Scientist: The binder covers a largely helical, methionine-rich patch on a bacterial SCP2 domain-containing protein.

The target sequence is MSVVRDYFEKTLPANIEADPDKAASIGAVYQFNITGEDAGTWAVDFTADENWVTVGPNADAQCTVIVSGTDFADMISGKLPGPQAFMMGKLKIEGDMGLAMKLGNVLG

The starting 83-residue minibinder is SEEEEKFREAAELFFKMFEEAKEFVEELEGLEDEEEKRRLKERARERLRELFEELMEVLKDDEELRERLEEFHRLLLEAIERA

In silico complex, binder last:
């Protein structure tokens, strides 16, 4: 059982559906490159009306988040705050940092 | 330990810098007047520089972390400019 896959494919869509105005306020496309444990690529499209999360890359992503599966699991469980992960070098951001800052309100 | 305490102090300043930058970007996104946007961007850059300088004072001897935080500062300034 993959905690990372379960989050992207079940938990996150459910959270967006529960508060769609929050997702709409982000209004951007993200890509998550998960490395190491439970490696994989997912895209999250907050501009969509449904099917917000897809498996695989999205060339339109304006912000790409790179993080290990273990560290991502710690982040979504609340054990590792995103800003702290970045400061420690566990989280890398490519593209628009302003969009990365918006993720804190939705992830987790 | 002294290293843990220094890192904690740096983390607090980092979080403050992160949160203030986020607030500036959000405020900028809500402005329509270009002159008001320009003035806010200037204020945001000045404020972020103040926080960054304070942060760098705490991290005098940690070259790797200083480099990462210098990149962070540049990325925040780019986000302000783009907003």
């Amino acid at each position: 059982m993959s905690v990372v896959r379960d989050y992207f494919e079940k938990t996150l869509p459910a959270n967006i559906e529960a508060d769609p105005d929050k997702a709409a306020s982000i209004g951007a496309v993200y890509q998550f490159n998960i490395t190491g444990e439970d490696a994989g690529t997912w895209a999250v499209d907050f501009t969509a009306d449904e099917n917000w999360v897809t498996v695989g890359p999205n060339a339109d992503a304006q912000c790409t988040v790179i993080v290990s599966g273990t560290d991502f699991a710690d982040m979504i469980s609340g054990k590792l705050p995103g800003p702290q992960a970045f400061m420690m070098g566990k989280l890398k951001i490519e593209g628009d940092m302003g969009l990365a800052m918006k993720l804190g309100n939705v992830l987790g | 330990s002294e290293e843990e305490e220094k890192f904690r102090e740096a983390a607090e300043l980092f979080f403050k810098m992160f949160e203030e930058a986020k607030e500036f970007v959000e405020e900028l996104e809500g402005l329509e007047d270009e002159e008001e946007k320009r003035r806010l961007k200037e204020r945001a850059r000045e404020r972020l520089r103040e926080l960054f300088e304070e942060l760098m004072e705490v991290l005098k001897d940690d070259e790797e972390l200083r480099e990462r935080l210098e990149e962070f500062h540049r990325l925040l300034l780019e986000a302000i400019e783009r907003a």

How do they meet?

Colleague: The binder's first and third helices lie across the target's Pro83, Phe86, Met87, Met97 and Met101, with a salt bridge to its Lys102. Every structure here, and every gain, loss or lack of change, is computed rather than measured.

Scientist: The first trial is Phe72→Val, in the binder's third helix. The phenylalanine rests against the target's Phe86 and Met97.

Colleague: Predicted affinity is about the same. Valine keeps Phe86 but loses Met97. The binder's Phe18 now reaches Phe86, perhaps compensating, while its Ala11 and Arg68 lose contacts with Met87.

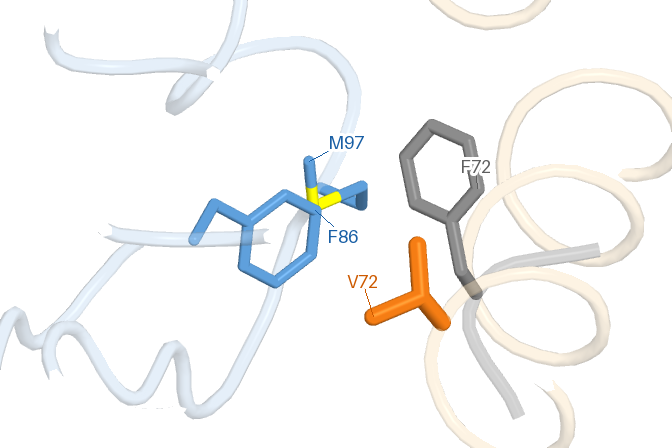
Phe72→Val beside Phe86 and Met97, with the old side chain gray, the new one orange and target residues blue. In every panel, a dashed line is a polar contact in that particular model; the discussion ignores those that don't recur across predictions.

Scientist: What about Glu26→Tyr, in the first helix? The glutamate has no lasting contact with the target.

Colleague: The predicted effect is neutral. Tyrosine finds no steady partner either.

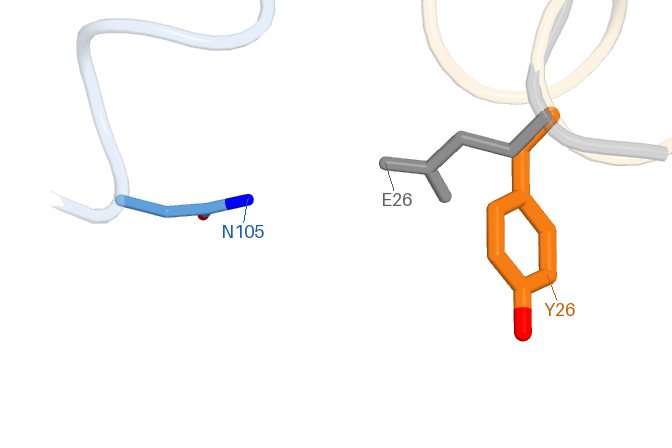
Glu26→Tyr with the target's Asn105.

Scientist: The binder's Arg68, in the third helix, hydrogen-bonds to the target's Met87 backbone and lies against Gly89. How does Arg68→Lys fare?

Colleague: Predicted binding is weaker, and the complex has no reliable pose. Lysine keeps the charge, so the geometry of the hydrogen-bonding group may matter more.

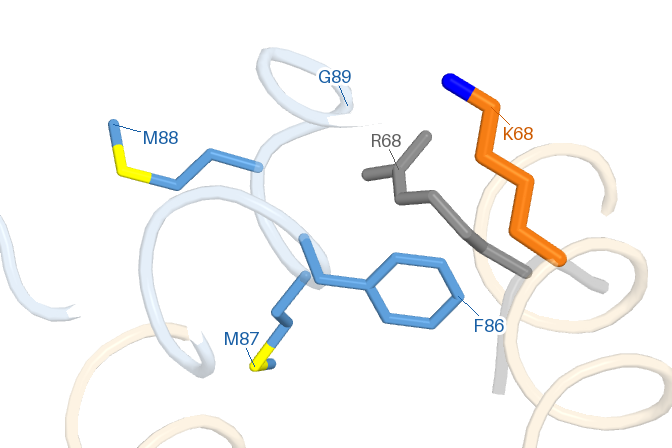
Arg68→Lys with the target's Phe86, Met87, Met88 and Gly89.

Scientist: And Phe72→Trp, where the ring meets the target's Phe86 and Met97?

Colleague: That variant is less likely to bind, by the model. Its placement is uncertain, but the larger indole may simply not fit.

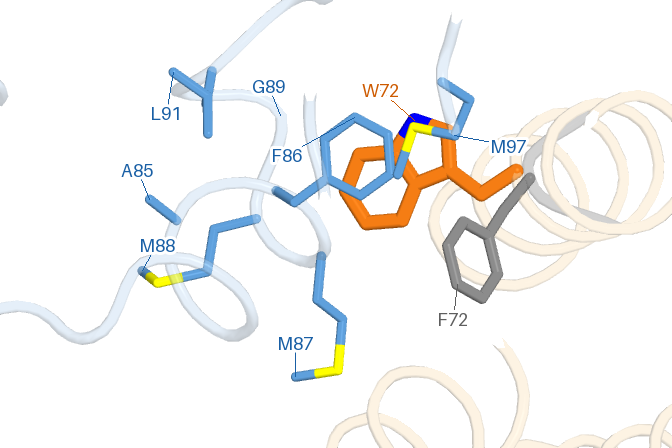
Phe72→Trp amid target residues including Phe86, Met87 and Met97.

Scientist: In the first helix, Phe18 touches the target's Pro83 and Met101. What does Phe18→Met do?

Colleague: The predicted effect is negative, with no dependable pose. A flexible chain probably supports those residues less well than a rigid, flat ring.

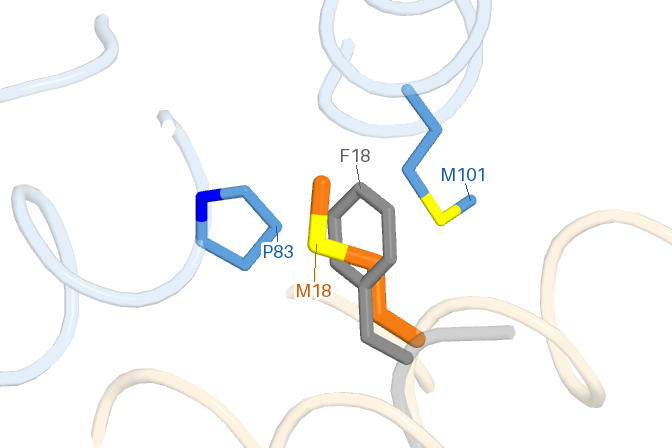
Phe18→Met with the target's Pro83 and Met101.

Scientist: Glu12→Arg reverses a first-helix charge that has no steady target partner.

Colleague: Predicted affinity hardly moves. Arginine also stays clear of the target, so we still have the starting design.

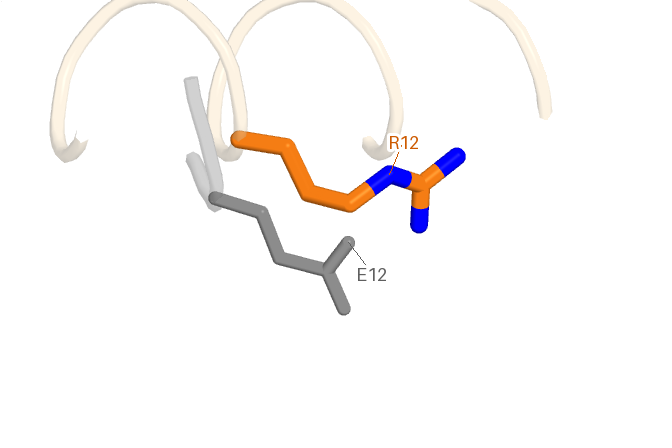
Glu12→Arg, with no target residue near enough to draw.

Scientist: Then Phe14→Leu, in the same helix? The ring sits against the target's Pro83, Phe86 and Met87.

Colleague: Predicted affinity increases, and this becomes the working design. Leucine holds Pro83 and Met87 but gives up Phe86. Elsewhere on the binder, Phe7 gains Met88, Arg68 packs against Met87 and Leu75 reaches Phe86, while Phe15 leaves Pro83 and Gln84. The smaller hydrophobic side chain may let the helices settle more snugly.

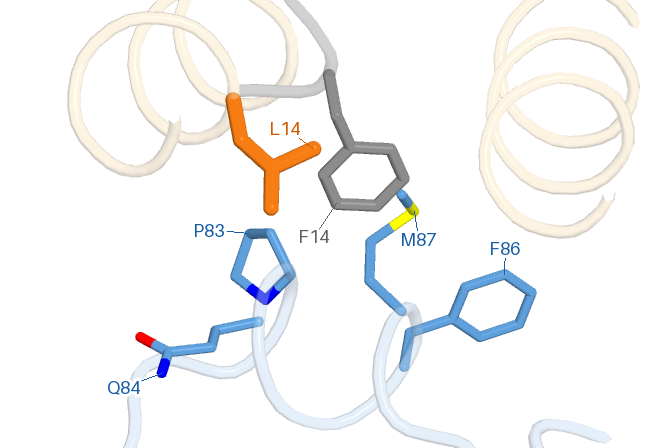
Phe14→Leu with the target's Pro83, Gln84, Phe86 and Met87.

Scientist: Near the binder's C-terminus, Arg82 only grazes the target's loop at Gly95 and Asp96. What happens with Arg82→Leu?

Colleague: Predicted binding is much weaker, and no convincing pose emerges. So light a contact hardly explains that, though a positive charge near Asp96 may help orient the helix.

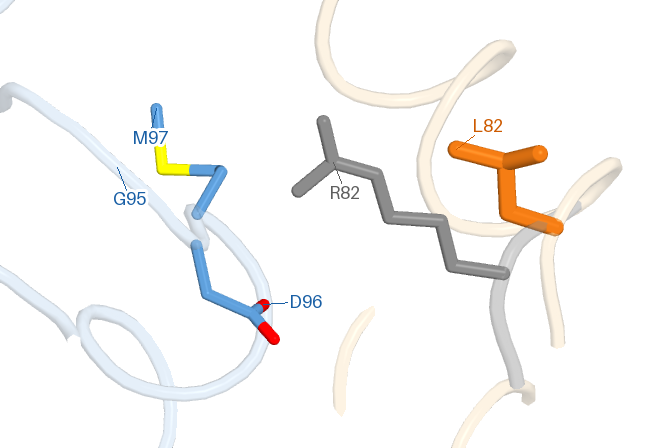
Arg82→Leu with the target's Gly95, Asp96 and Met97.

Scientist: How about Arg68→Asn? The arginine now packs against the target's Met87 and Gly89 and still bonds to the Met87 backbone.

Colleague: This replacement is computed to be favorable and joins Leu14 in the working design. Asparagine keeps both the hydrogen bond and the packing with Met87, losing Gly89. Taken with the lysine result, that suggests a well-placed donor counts for more than charge, and a short amide has less flexibility to give up.

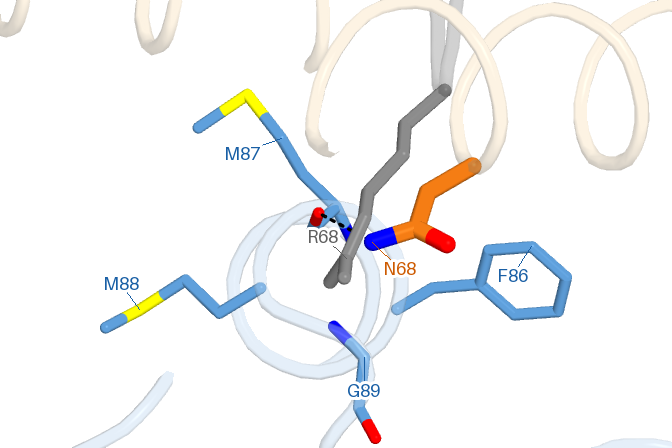
Arg68→Asn with the target's Phe86, Met87, Met88 and Gly89.

Scientist: Leu75, in the third helix, leans on the target's Phe86 and Met97. What of Leu75→Gln?

Colleague: Predicted affinity decreases sharply. Glutamine keeps both contacts and even adds a hydrogen bond to the target's Ile93 backbone. The binder's Leu76 picks up Met101, while its Arg82 loses Asp96. Burying a polar amide among greasy residues probably costs more than the bond repays.

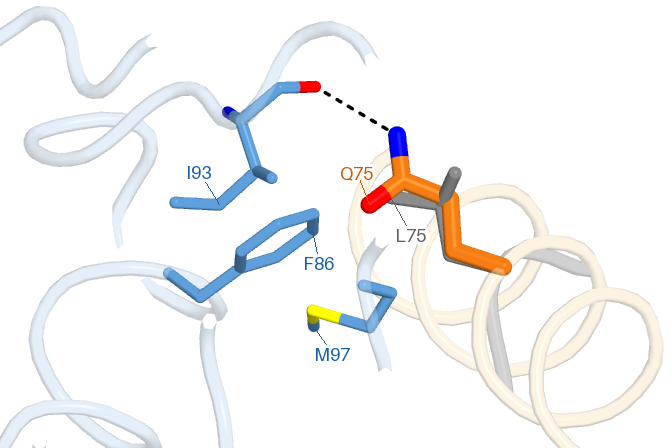
Leu75→Gln with the target's Phe86, Ile93 and Met97.

Scientist: And Glu27→Arg, at a first-helix position with no persistent target contact?

Colleague: Predicted binding is essentially unchanged. Arginine makes none either, so the charge here seems unimportant.

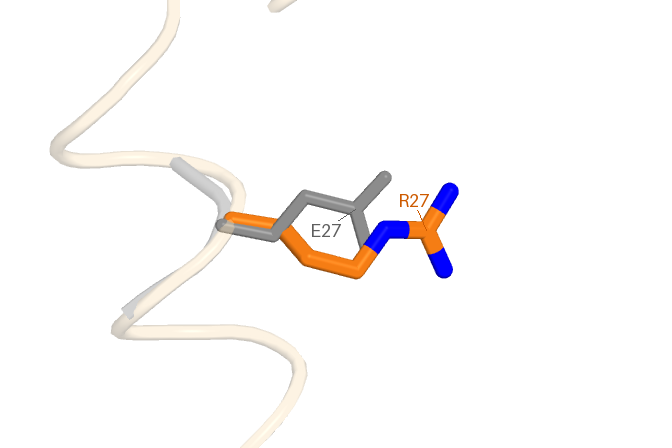
Glu27→Arg, with no target residue close enough to show.

Scientist: Leu65→Lys replaces a third-helix residue that touches the target's Met87.

Colleague: The predicted effect is positive, so the working design now carries Leu14, Asn68 and Lys65. Lysine still touches Met87, and the binder's Val25 gains Met101. Its hydrocarbon stem may do the packing while the charged tip stays in water, though the contacts don't fully explain the gain.

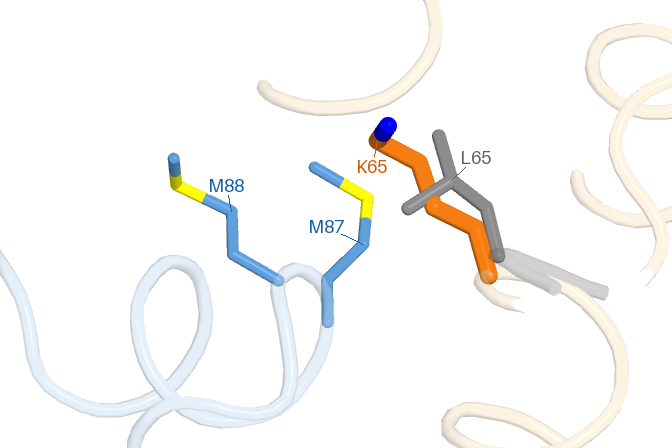
Leu65→Lys with the target's Met87 and Met88.

Scientist: The binder's Phe72 now contacts the target's Pro83, Phe86 and Met97. How does Phe72→His compare?

Colleague: Predicted binding is weaker. Histidine retains only Phe86, and its polar ring probably suits this oily spot poorly.

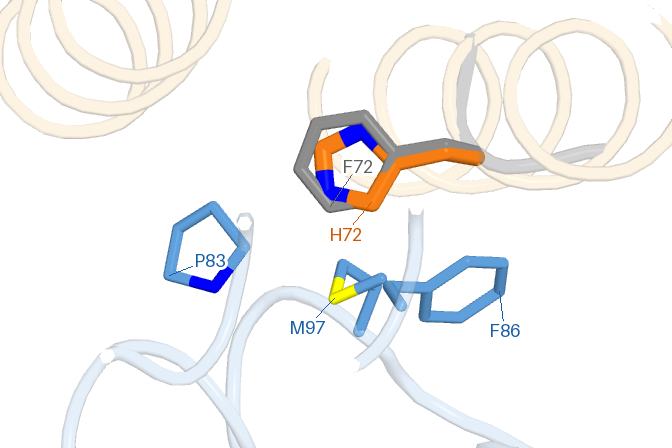
Phe72→His with the target's Pro83, Phe86 and Met97.

Scientist: And Phe72→Ser, starting from those same contacts?

Colleague: It is far less likely to bind, by the model. Serine touches just Phe86. The binder's Phe18 reaches Met97, and its Ala21 and Leu76 meet Met101 as Val25 loses it. That shuffling apparently cannot make up for a tiny polar residue in a hydrophobic space.

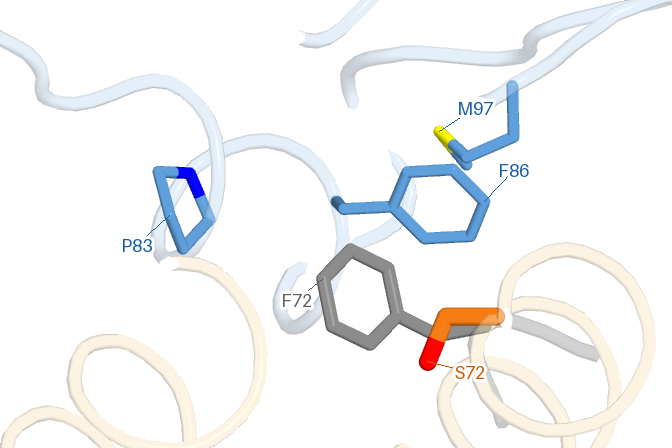
Phe72→Ser with the target's Pro83, Phe86 and Met97.

Scientist: In the first helix, Ala21 just brushes the target's Met101. What does Ala21→Glu give?

Colleague: It is computed to be strongly unfavorable, and the pose becomes uncertain. There may be little room for a larger, charged side chain so close to the target's helix.

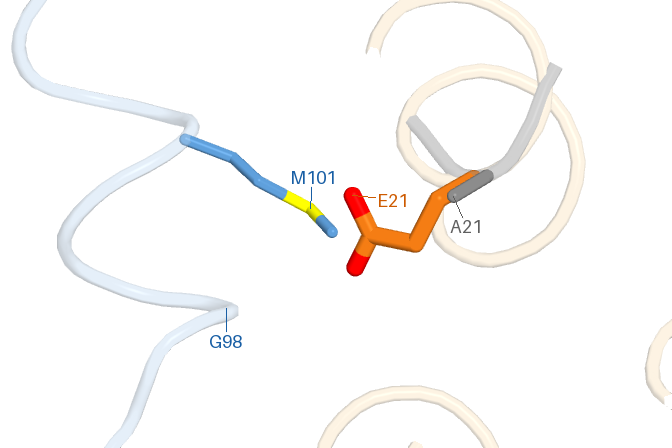
Ala21→Glu, laid onto the earlier design's pose, with the target's Gly98 and Met101.

Scientist: What about Phe72→Leu, again replacing the ring against the target's Pro83, Phe86 and Met97?

Colleague: The predicted effect is neutral, so phenylalanine stays. Leucine keeps only Phe86, and the binder's Val25 loses Met101. Valine, leucine, histidine and serine all reach just Phe86, yet only the polar ones suffer. With tryptophan in mind, I infer that the site needs a nonpolar residue of moderate size.

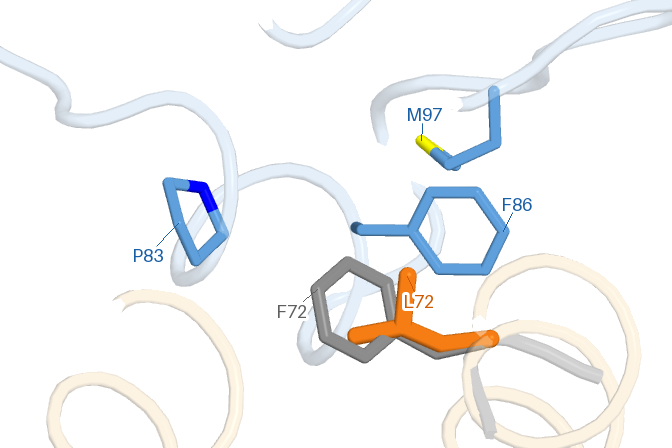
Phe72→Leu with the target's Pro83, Phe86 and Met97.

Scientist: Glu29, in the first helix, forms the salt bridge with the target's Lys102. And with Glu29→Asp?

Colleague: Predicted affinity stays level, and the replacement isn't kept. The shorter aspartate loses the bridge, which suggests that this pairing contributes little.

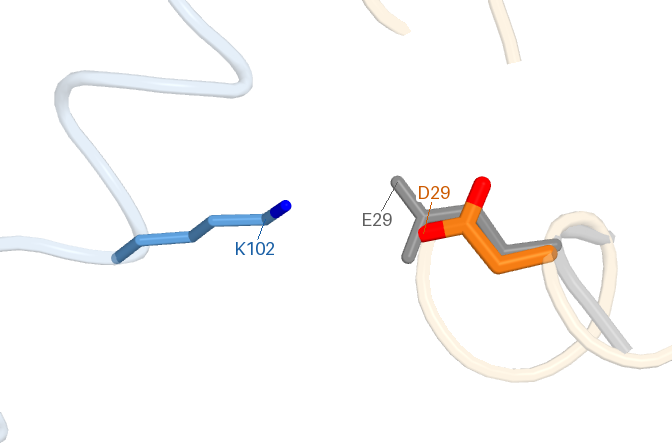
Glu29→Asp with the target's Lys102.

Scientist: Which design comes out best overall?

Colleague: The one with Phe14→Leu + Arg68→Asn + Leu65→Lys. Its predicted binding is much stronger than the starting design's, and its modelled interface is confident.

Its sequence is SEEEEKFREAAELLFKMFEEAKEFVEELEGLEDEEEKRRLKERARERLRELFEELMEVLKDDEEKRENLEEFHRLLLEAIERA

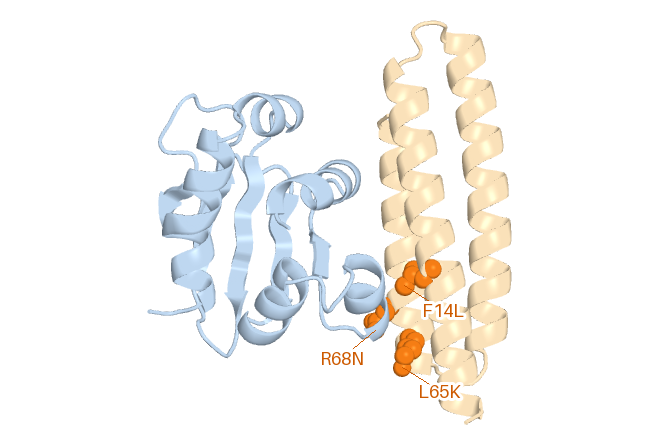
The final complex, with the target pale blue, the binder pale orange and side chains that differ from the start as orange spheres.

Scientist: So what does this target want from a binder?

Colleague: The predictions favor nonpolar cover over its Pro83, Phe86, Met87, Met97 and Met101. On the binder, that means leucine at 14 and 75, phenylalanine at 18, and phenylalanine, leucine or valine at 72, with Phe7, Lys22 and Val25 extending the contact. They also favor Asn68 bonding to the target's Met87 backbone, Lys65 alongside that methionine, a small Ala21, and Arg82, which ends up in a salt bridge with the target's Asp96.

They argue against polar residues at binder positions 72 and 75, tryptophan at 72, methionine at 18, glutamate at 21, lysine at 68 and leucine at 82. The replacements at 12, 26, 27 and 29 make little predicted difference.